Side-chain swaps in a minibinder against an HTH3 transcription regulator

An exposed strand edge asks a binder for backbone hydrogen bonds, while the side chains around it may ask for quite different chemistry. At this site on the HTH3 DNA-binding transcription regulator from Actinomycetes, acidic and nonpolar residues lay close together, and a 63-residue minibinder had to accommodate both. All structures and binding effects described here were computed, and none was tested by experiment.

Target sequence: MSKDSQYDHQRMGSALRAERDKAGLSLTEAAARAGIGKSTLSVLESGAGNPSVETLWSLASVYNVPLSRIIDPPPPDIDVTRAEELNFLESEDSAYRVALVSPGEPSTRRDLYYITAGPGAVKSSTPHPRGTVEYVFITSGRAVVGVQDRTITLDVGDCVRYPGDVPHTFEALEDGTRGVTVVEG

Starting binder: MTWEELYNLLKEKYPDAVEISSGGKTMNHSADPEKKQQLIEMTKEIAEMGDKFADKLLRILLH

A model of the two together, with the target as the first chain:
Amino acid sequence: MSKDSQYDHQRMGSALRAERDKAGLSLTEAAARAGIGKSTLSVLESGAGNPSVETLWSLASVYNVPLSRIIDPPPPDIDVTRAEELNFLESEDSAYRVALVSPGEPSTRRDLYYITAGPGAVKSSTPHPRGTVEYVFITSGRAVVGVQDRTITLDVGDCVRYPGDVPHTFEALEDGTRGVTVVEG
Amino acid sequence: MTWEELYNLLKEKYPDAVEISSGGKTMNHSADPEKKQQLIEMTKEIAEMGDKFADKLLRILLH
Repeated sequence: MSKDSQYDHQRMGSALRAERDKAGLSLTEAAARAGIGKSTLSVLESGAGNPSVETLWSLASVYNVPLSRIIDPPPPDIDVTRAEELNFLESEDSAYRVALVSPGEPSTRRDLYYITAGPGAVKSSTPHPRGTVEYVFITSGRAVVGVQDRTITLDVGDCVRYPGDVPHTFEALEDGTRGVTVVEG
Repeated sequence: MTWEELYNLLKEKYPDAVEISSGGKTMNHSADPEKKQQLIEMTKEIAEMGDKFADKLLRILLH
């Protein structure tokens, strides 16, 4: 089972436990009313199970909530993304890797990315949609950011903000260059 | 679907547009603009059907 699939089941399992707690039911009581075994419900609440739709409907009915509360719960207040769980994209012609750490909701219009790069190639970005602003903050190494016909060298702790809707480039000057980018707008 | 399932689907449709490495954590896209555009378009279709990993990949591809 992949980590991403297990993460989705863990969110559903947490939602099941929260709804059982709100209903004031023990594992035994809830399982009995839903027509499943106590151990089955325990496994589902831990995020390890793979429930049928019918099981989820039964649980939603027992807890008197819509099924969506269980299968698509609101995001948690605290949401941790571990580095080991990041999925990266890399171009075959560039030593630049990027992972989406935290996508923005449509209303906030802000994405947070983690980048790693080494010297050897310039990563060229096509302009983002009109009005987009991009920040690049360097946490390790050293890089050059190009915006149209201007270049800016960034050391650790430096941040540049520029219009993301014009041509821009990124080039690491050292192995182990790392940073965060924010795309806003 | 999962990240690996998404990769397998994209690889089946456009075998020259994408590779996977680093134990399945890193996708490598072709530097050919036409092949990258094919990848973007298929990823967009999958994301529009509600797939969370396709939405993530699409945002990264357009980054």

The binder's second strand paired with the target from Phe88 to Glu92, and its third helix and C-terminus lay across the neighboring sheet. Each trial was made from, and compared with, the best design so far, called the incumbent.

Trial 1 made the swap Asn28Lys, and predicted affinity rose sharply. On the binder's second strand, asparagine had hydrogen-bonded to target Glu90. Lysine formed a salt bridge with that glutamate and lay against both it and target Glu92, so a positive charge probably suited this acidic stretch. The variant became the incumbent.

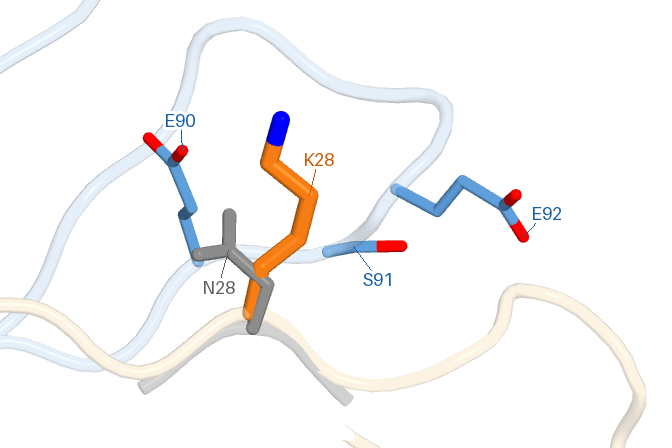
Asn28Lys beside target Glu90, Ser91 and Glu92, with the old side chain gray, the new one orange and target residues blue. Only one of the repeated predictions is pictured each time, with dashes for its possible hydrogen bonds; the description keeps to bonds found in a majority of the models.

Trial 2, Lys28Arg/His63Leu, strengthened the modelled interaction. Arginine kept the salt bridge to target Glu90. At the binder's C-terminus, leucine retained histidine's contacts with target Val98 and Tyr113 and gave up a hydrogen bond to Thr181, while its backbone, already bonded to target Lys123, also reached Ser125 and His128. Leucine may have fitted its nonpolar neighbors better, but neither swap was isolated. Both were carried forward.

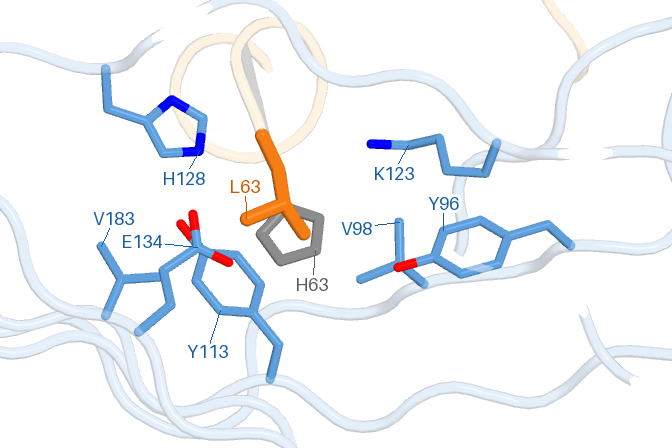
His63Leu among target Tyr96, Val98, Tyr113, Lys123 and His128.

In trial 3, Leu61Tyr, predicted affinity fell steeply. Either side chain at this third-helix position touched target Leu89, but with tyrosine present, binder His29 lost its backbone hydrogen bonds to target Glu90 and Glu92 and its contact with Ser91. The larger ring may have pried the paired strands apart. Leucine stayed.

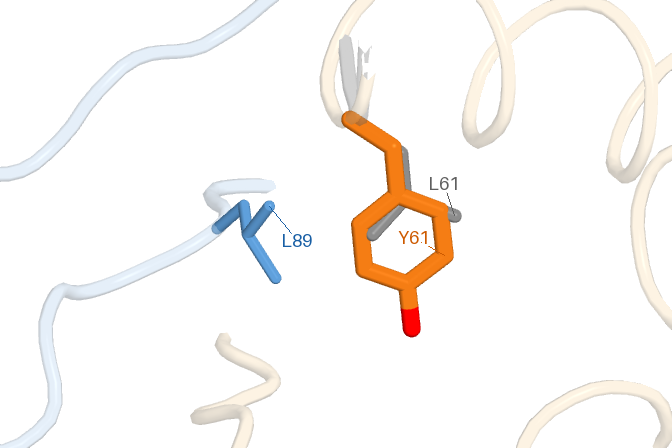
Leu61Tyr next to target Leu89.

Trial 4 combined Lys25Trp/Ile60Glu and was disfavored by the calculation. In the loop before the second strand, tryptophan touched target Glu85 but lost lysine's hydrogen bond to the Glu84 backbone. On the third helix, glutamate exchanged isoleucine's packing against target Leu89, Ala99 and Leu100 for contacts with Val98 and Tyr113 and a hydrogen bond to the Leu100 backbone. Placing a charge in this nonpolar patch was plausibly costly, though either swap could have been responsible.

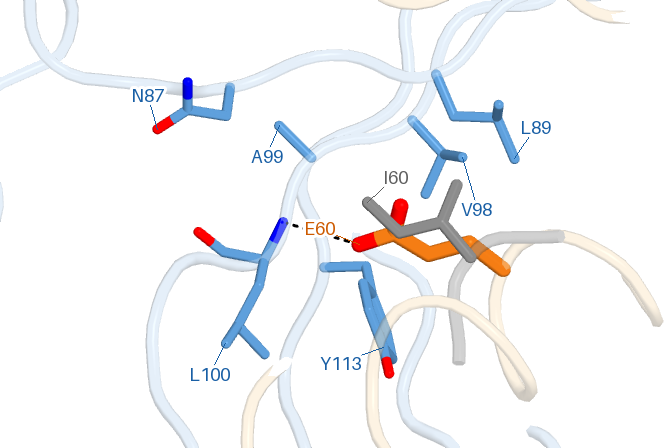
Ile60Glu with target Leu89, Val98, Ala99, Leu100 and Tyr113.

With Arg59Asn in trial 5, the modelled interaction became much weaker. From the third helix, arginine had formed a salt bridge with target Asp111, hydrogen-bonded to the Gly104 backbone and rested against Leu100 and Pro103. The short, neutral asparagine only grazed target Asp111 and Tyr113, and binder Ile60 and Leu63 lost some packing. Binder Lys56 took over the bridge to Asp111, apparently without making up the loss.

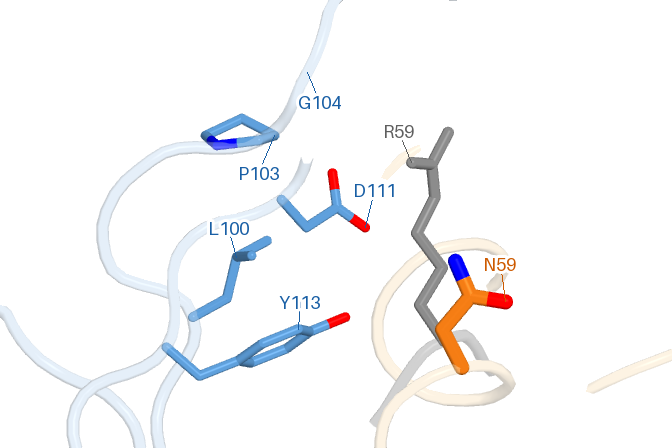
Arg59Asn near target Leu100, Pro103, Gly104, Asp111 and Tyr113.

Trial 6, His29Phe/Ala31Ser, was strongly disfavored. Phenylalanine on the second strand still touched target Leu89, but the contact with Ser91 and the backbone pairing with Glu90 and Glu92 disappeared. In the following loop, serine added a hydrogen bond to target Glu92 and lost alanine's contact with Asp93. The frayed pairing was the likely cost, although this trial could not assign it to either swap.

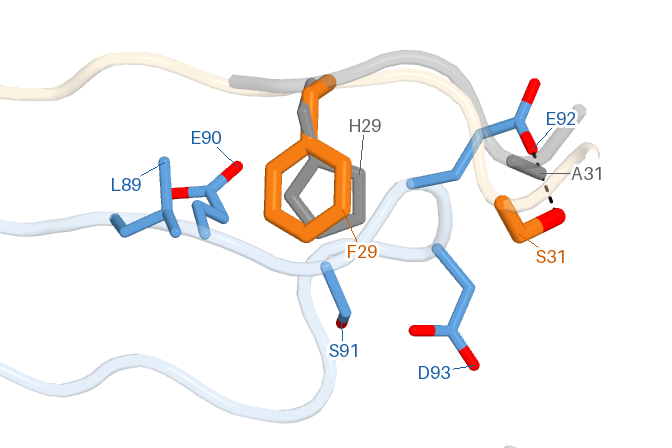
His29Phe and Ala31Ser along the target segment from Leu89 to Asp93.

Trial 7 introduced Phe53Arg/Arg59Tyr, both on the third helix, and predicted affinity fell. Binder Phe53 had only brushed target Asn87, whereas arginine there formed salt bridges with Asp4 and Asp8. Tyrosine at 59 lay against target Tyr113, His128 and Val183, with no bridge to Asp111. The binder shifted, and its Ile60 left target Ala99 and Leu100. The new charge pairs seemed insufficient to offset these changes.

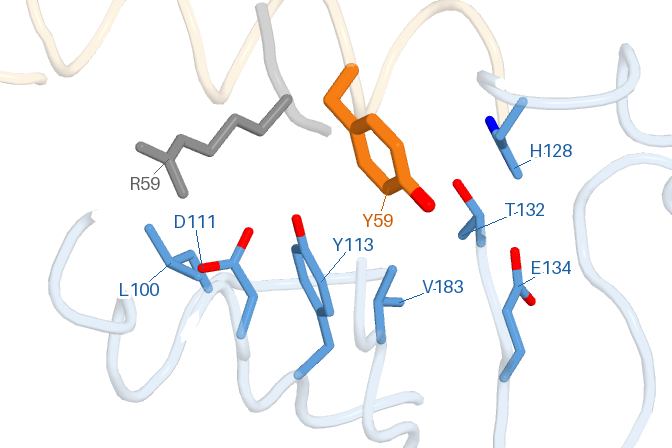
Arg59Tyr with target Leu100, Asp111, Tyr113, His128 and Val183.

Trp3Val, in trial 8, weakened the modelled interaction. Valine on the first helix touched target Asn87, as tryptophan had, while target Leu89 lost binder Leu57 as a neighbor and gained binder Met27. The large ring may have helped position the binder's helices, but the contacts gave no clear explanation.

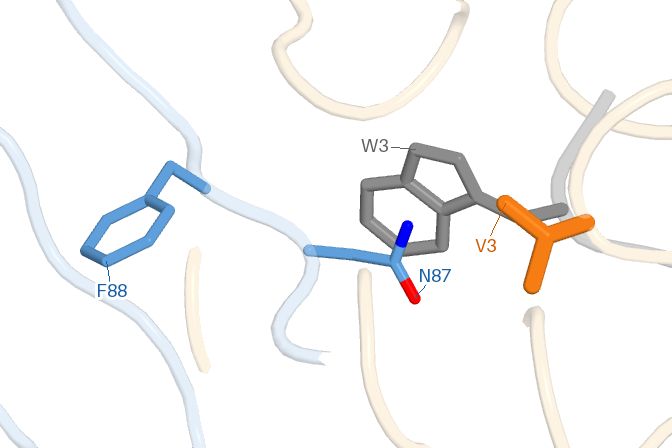
Trp3Val beside target Asn87 and Phe88.

Trial 9 tried His29Ser, which lowered predicted affinity. Serine preserved the backbone pairing with target Glu90 and Glu92 but lost histidine's contacts with Leu89 and Ser91. This suggested that the side chain contributed useful packing beyond the strand's hydrogen bonds.

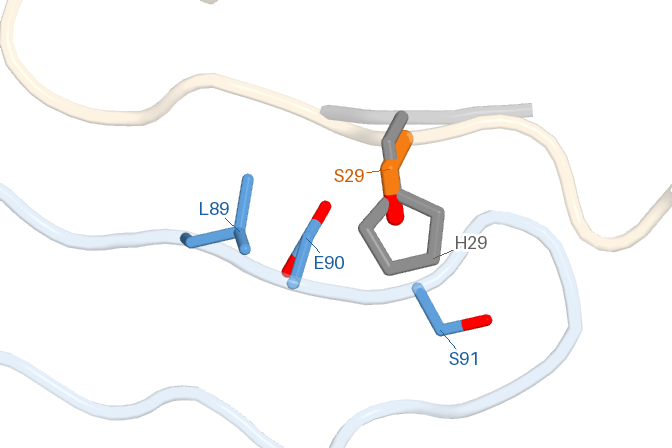
His29Ser opposite target Leu89, Glu90 and Ser91.

In trial 10, Thr26Ile left predicted affinity essentially unchanged. Isoleucine on the second strand kept threonine's contacts with target Phe88 and Glu90 and also reached Arg97. Both residues are beta-branched and suit a strand, which may explain the tolerance. The incumbent kept threonine.

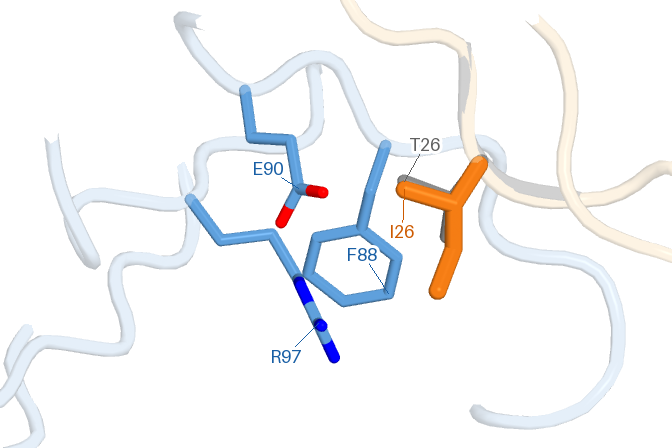
Thr26Ile with target Phe88, Glu90 and Arg97.

Trial 11, Ile60Tyr, made the modelled interaction far weaker. Tyrosine retained the contacts with target Leu89, Ala99 and Leu100, added Tyr113, and hydrogen-bonded to the backbones of Asn87 and Leu100, while binder Arg59 lost its contact with Leu100. These changes did not readily explain so large a drop. A rigid ring may have crowded the site, or its hydroxyl may have been costly to remove from water.

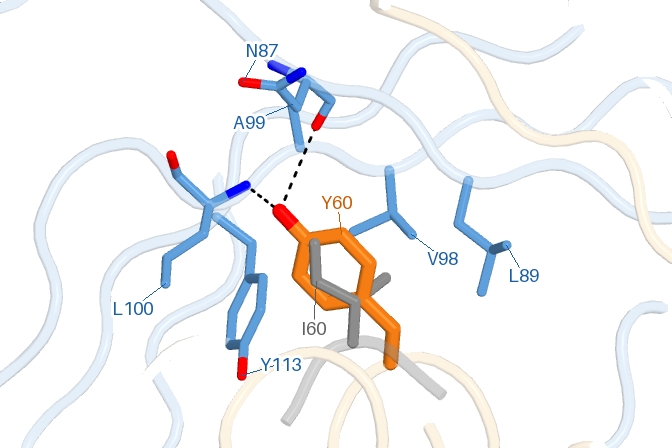
Ile60Tyr among target Asn87, Leu89, Ala99, Leu100 and Tyr113.

Phe53Pro/Leu63Ile, in trial 12, was neither favored nor disfavored. Proline made no lasting contact with the target, but phenylalanine had made little to begin with. The terminal isoleucine stayed against target Val98 and Tyr113, added Thr181 and lost the hydrogen bond from its backbone to His128. Both positions appeared tolerant, despite proline's tendency to disturb helices, though opposing effects could have cancelled. Neither swap was kept.

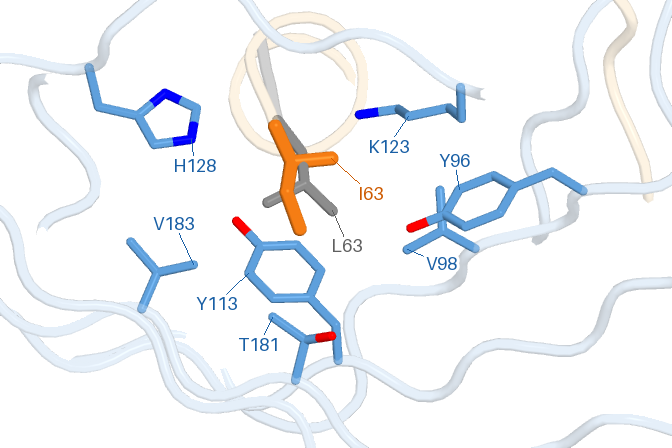
Leu63Ile near target Val98, Tyr113, Lys123, His128 and Thr181.

Trial 13 made His29Phe alone, and predicted affinity fell. Phenylalanine kept the backbone pairing and the contacts with target Leu89 and Ser91, and also touched Glu90, so no lost contact explained the result. Histidine's smaller, polar ring may have suited this edge better. The steeper fall in trial 6 suggested that Ala31Ser had added harm, at least alongside phenylalanine.

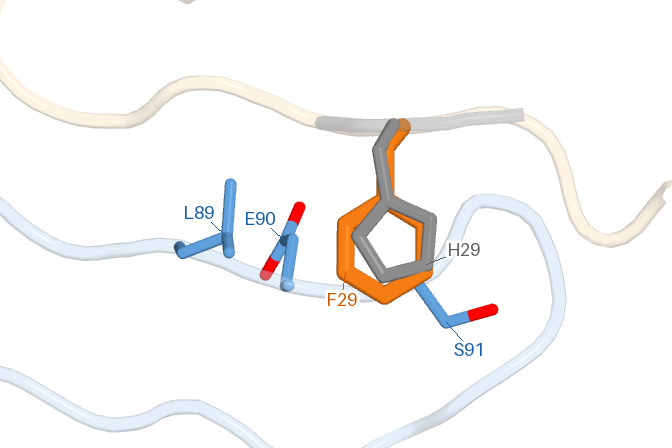
His29Phe facing target Leu89, Glu90 and Ser91.

Trial 14 paired Ala31Tyr/Ile60Tyr, and the calculation disfavored it heavily. The binder could not be placed reliably on the target, so the contacts of the new tyrosines could not be interpreted. Ile60Tyr had already been very damaging alone, and the effect of the loop swap remained unknown.

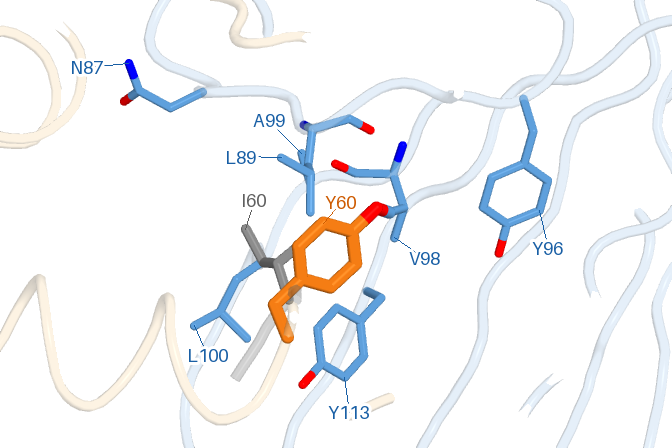
Ile60Tyr with target Leu89, Tyr96, Val98, Leu100 and Tyr113.

In trial 15, Arg59Val gave a weaker modelled interaction. Valine found nonpolar contacts with target Tyr113 and Val183 but could not reproduce the salt bridge to Asp111 or the hydrogen bond to Gly104. Binder Ile60 again lost target Ala99 and Leu100, as in the asparagine and tyrosine variants. Arginine's reach and charge probably helped seat this part of the helix.

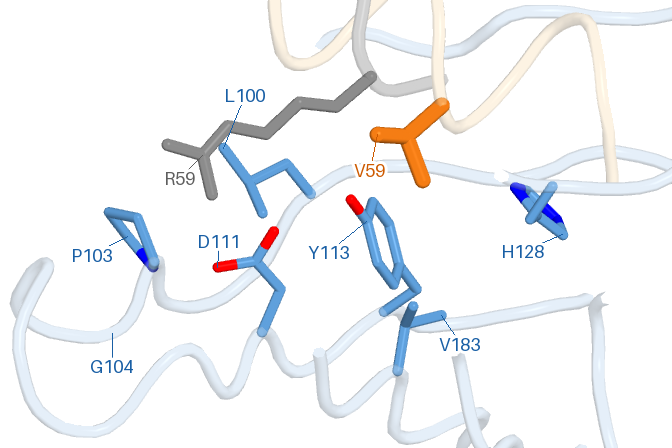
Arg59Val among target Leu100, Gly104, Asp111, Tyr113 and Val183.

Trial 16, Trp3Phe/Ala31Ser, lowered predicted affinity. Phenylalanine still touched target Asn87, and serine kept alanine's interactions with Glu92 and Asp93. Elsewhere, binder Leu57 lost target Leu89 and binder Ile60 lost target Ala99, while gains included a hydrogen bond from binder Tyr7 to the target's Phe88 backbone. The Leu57 loss echoed Trp3Val and hinted at an indirect role for tryptophan, but the two swaps could not be separated.

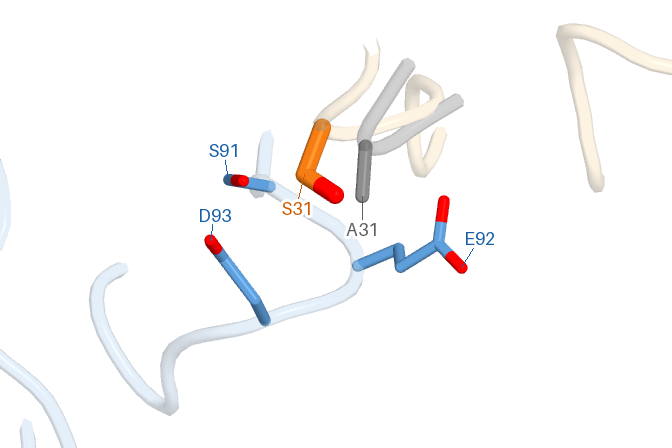
Ala31Ser beside target Ser91, Glu92 and Asp93.

Lys25Tyr/Leu63Tyr, in trial 17, was disfavored. Tyrosine at 25 kept the backbone pairing with target Phe88 but lost the hydrogen bond to Glu84. The terminal tyrosine packed more widely than leucine and hydrogen-bonded to target Tyr96, Glu134 and Thr181, although its backbone no longer bonded to His128. Either the loss of lysine outweighed these gains, or the bulky polar ring carried a cost of its own; the trial could not tell which.

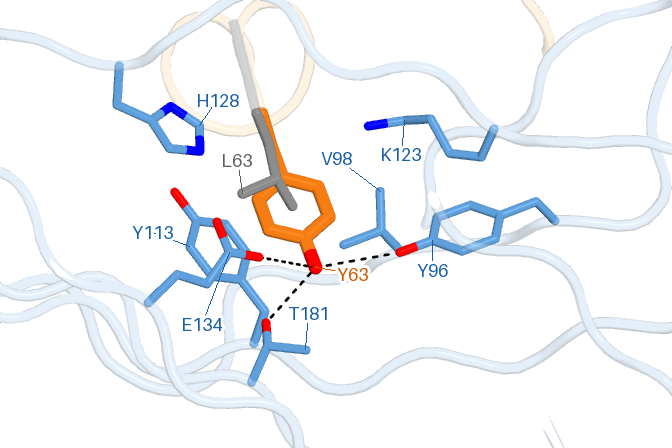
Leu63Tyr with target Tyr96, Val98, Tyr113, Glu134 and Thr181.

Trial 18 made the swap Ile60Met, and predicted affinity rose. Methionine kept isoleucine's contacts with target Leu89, Ala99 and Leu100 and extended to Val98 and Tyr113, while binder Arg59 gained packing against target Asp111. A flexible, nonpolar chain probably filled this patch without tyrosine's rigid bulk or glutamate's charge. The swap was kept.

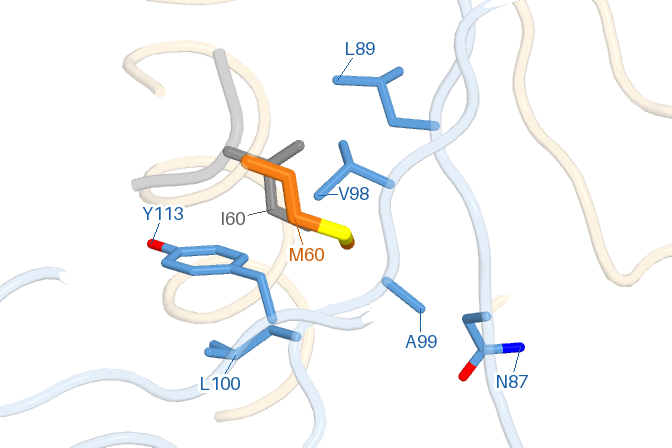
Ile60Met among target Leu89, Val98, Ala99, Leu100 and Tyr113.

The best design overall was that of trial 18. It carried Asn28Arg/Ile60Met/His63Leu relative to the start, and its predicted affinity was much higher.

Final binder: MTWEELYNLLKEKYPDAVEISSGGKTMRHSADPEKKQQLIEMTKEIAEMGDKFADKLLRMLLL

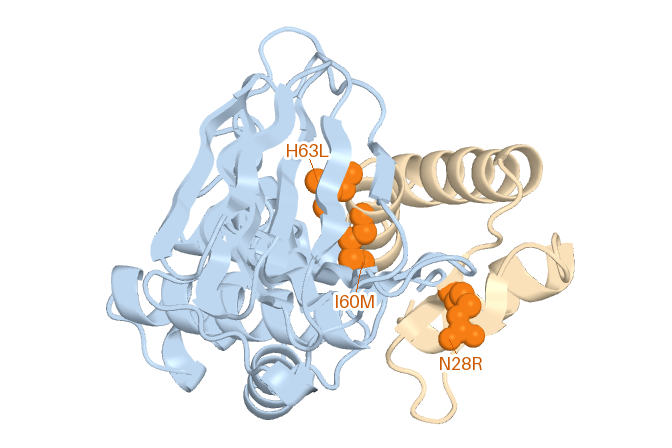
The final complex, with the target pale blue, the binder pale orange and side chains that differ from the start shown as orange spheres.

The predictions favored a binder that kept its backbone paired with target Phe88, Glu90 and Glu92. Along that strand, they preferred lysine or arginine at binder position 28, facing target Glu90, and histidine over serine or phenylalanine at 29. On the third helix, they favored arginine at 59 to reach target Asp111, and a flexible nonpolar side chain at 60, with methionine the best tried, to cover target Leu89, Val98, Leu100 and Tyr113. Leucine or isoleucine served at binder position 63, and positions 26 and 53 appeared tolerant. Binder Trp3 was worth retaining, as were Lys25 and Ala31 on the weaker evidence of paired swaps. The calculations argued against tyrosine at 60 or 61, replacement of Arg59 and, less certainly, an acid at 60. Extra contacts did not raise predicted affinity when they came at the expense of the strand pairing or the bridge from binder Arg59 to target Asp111.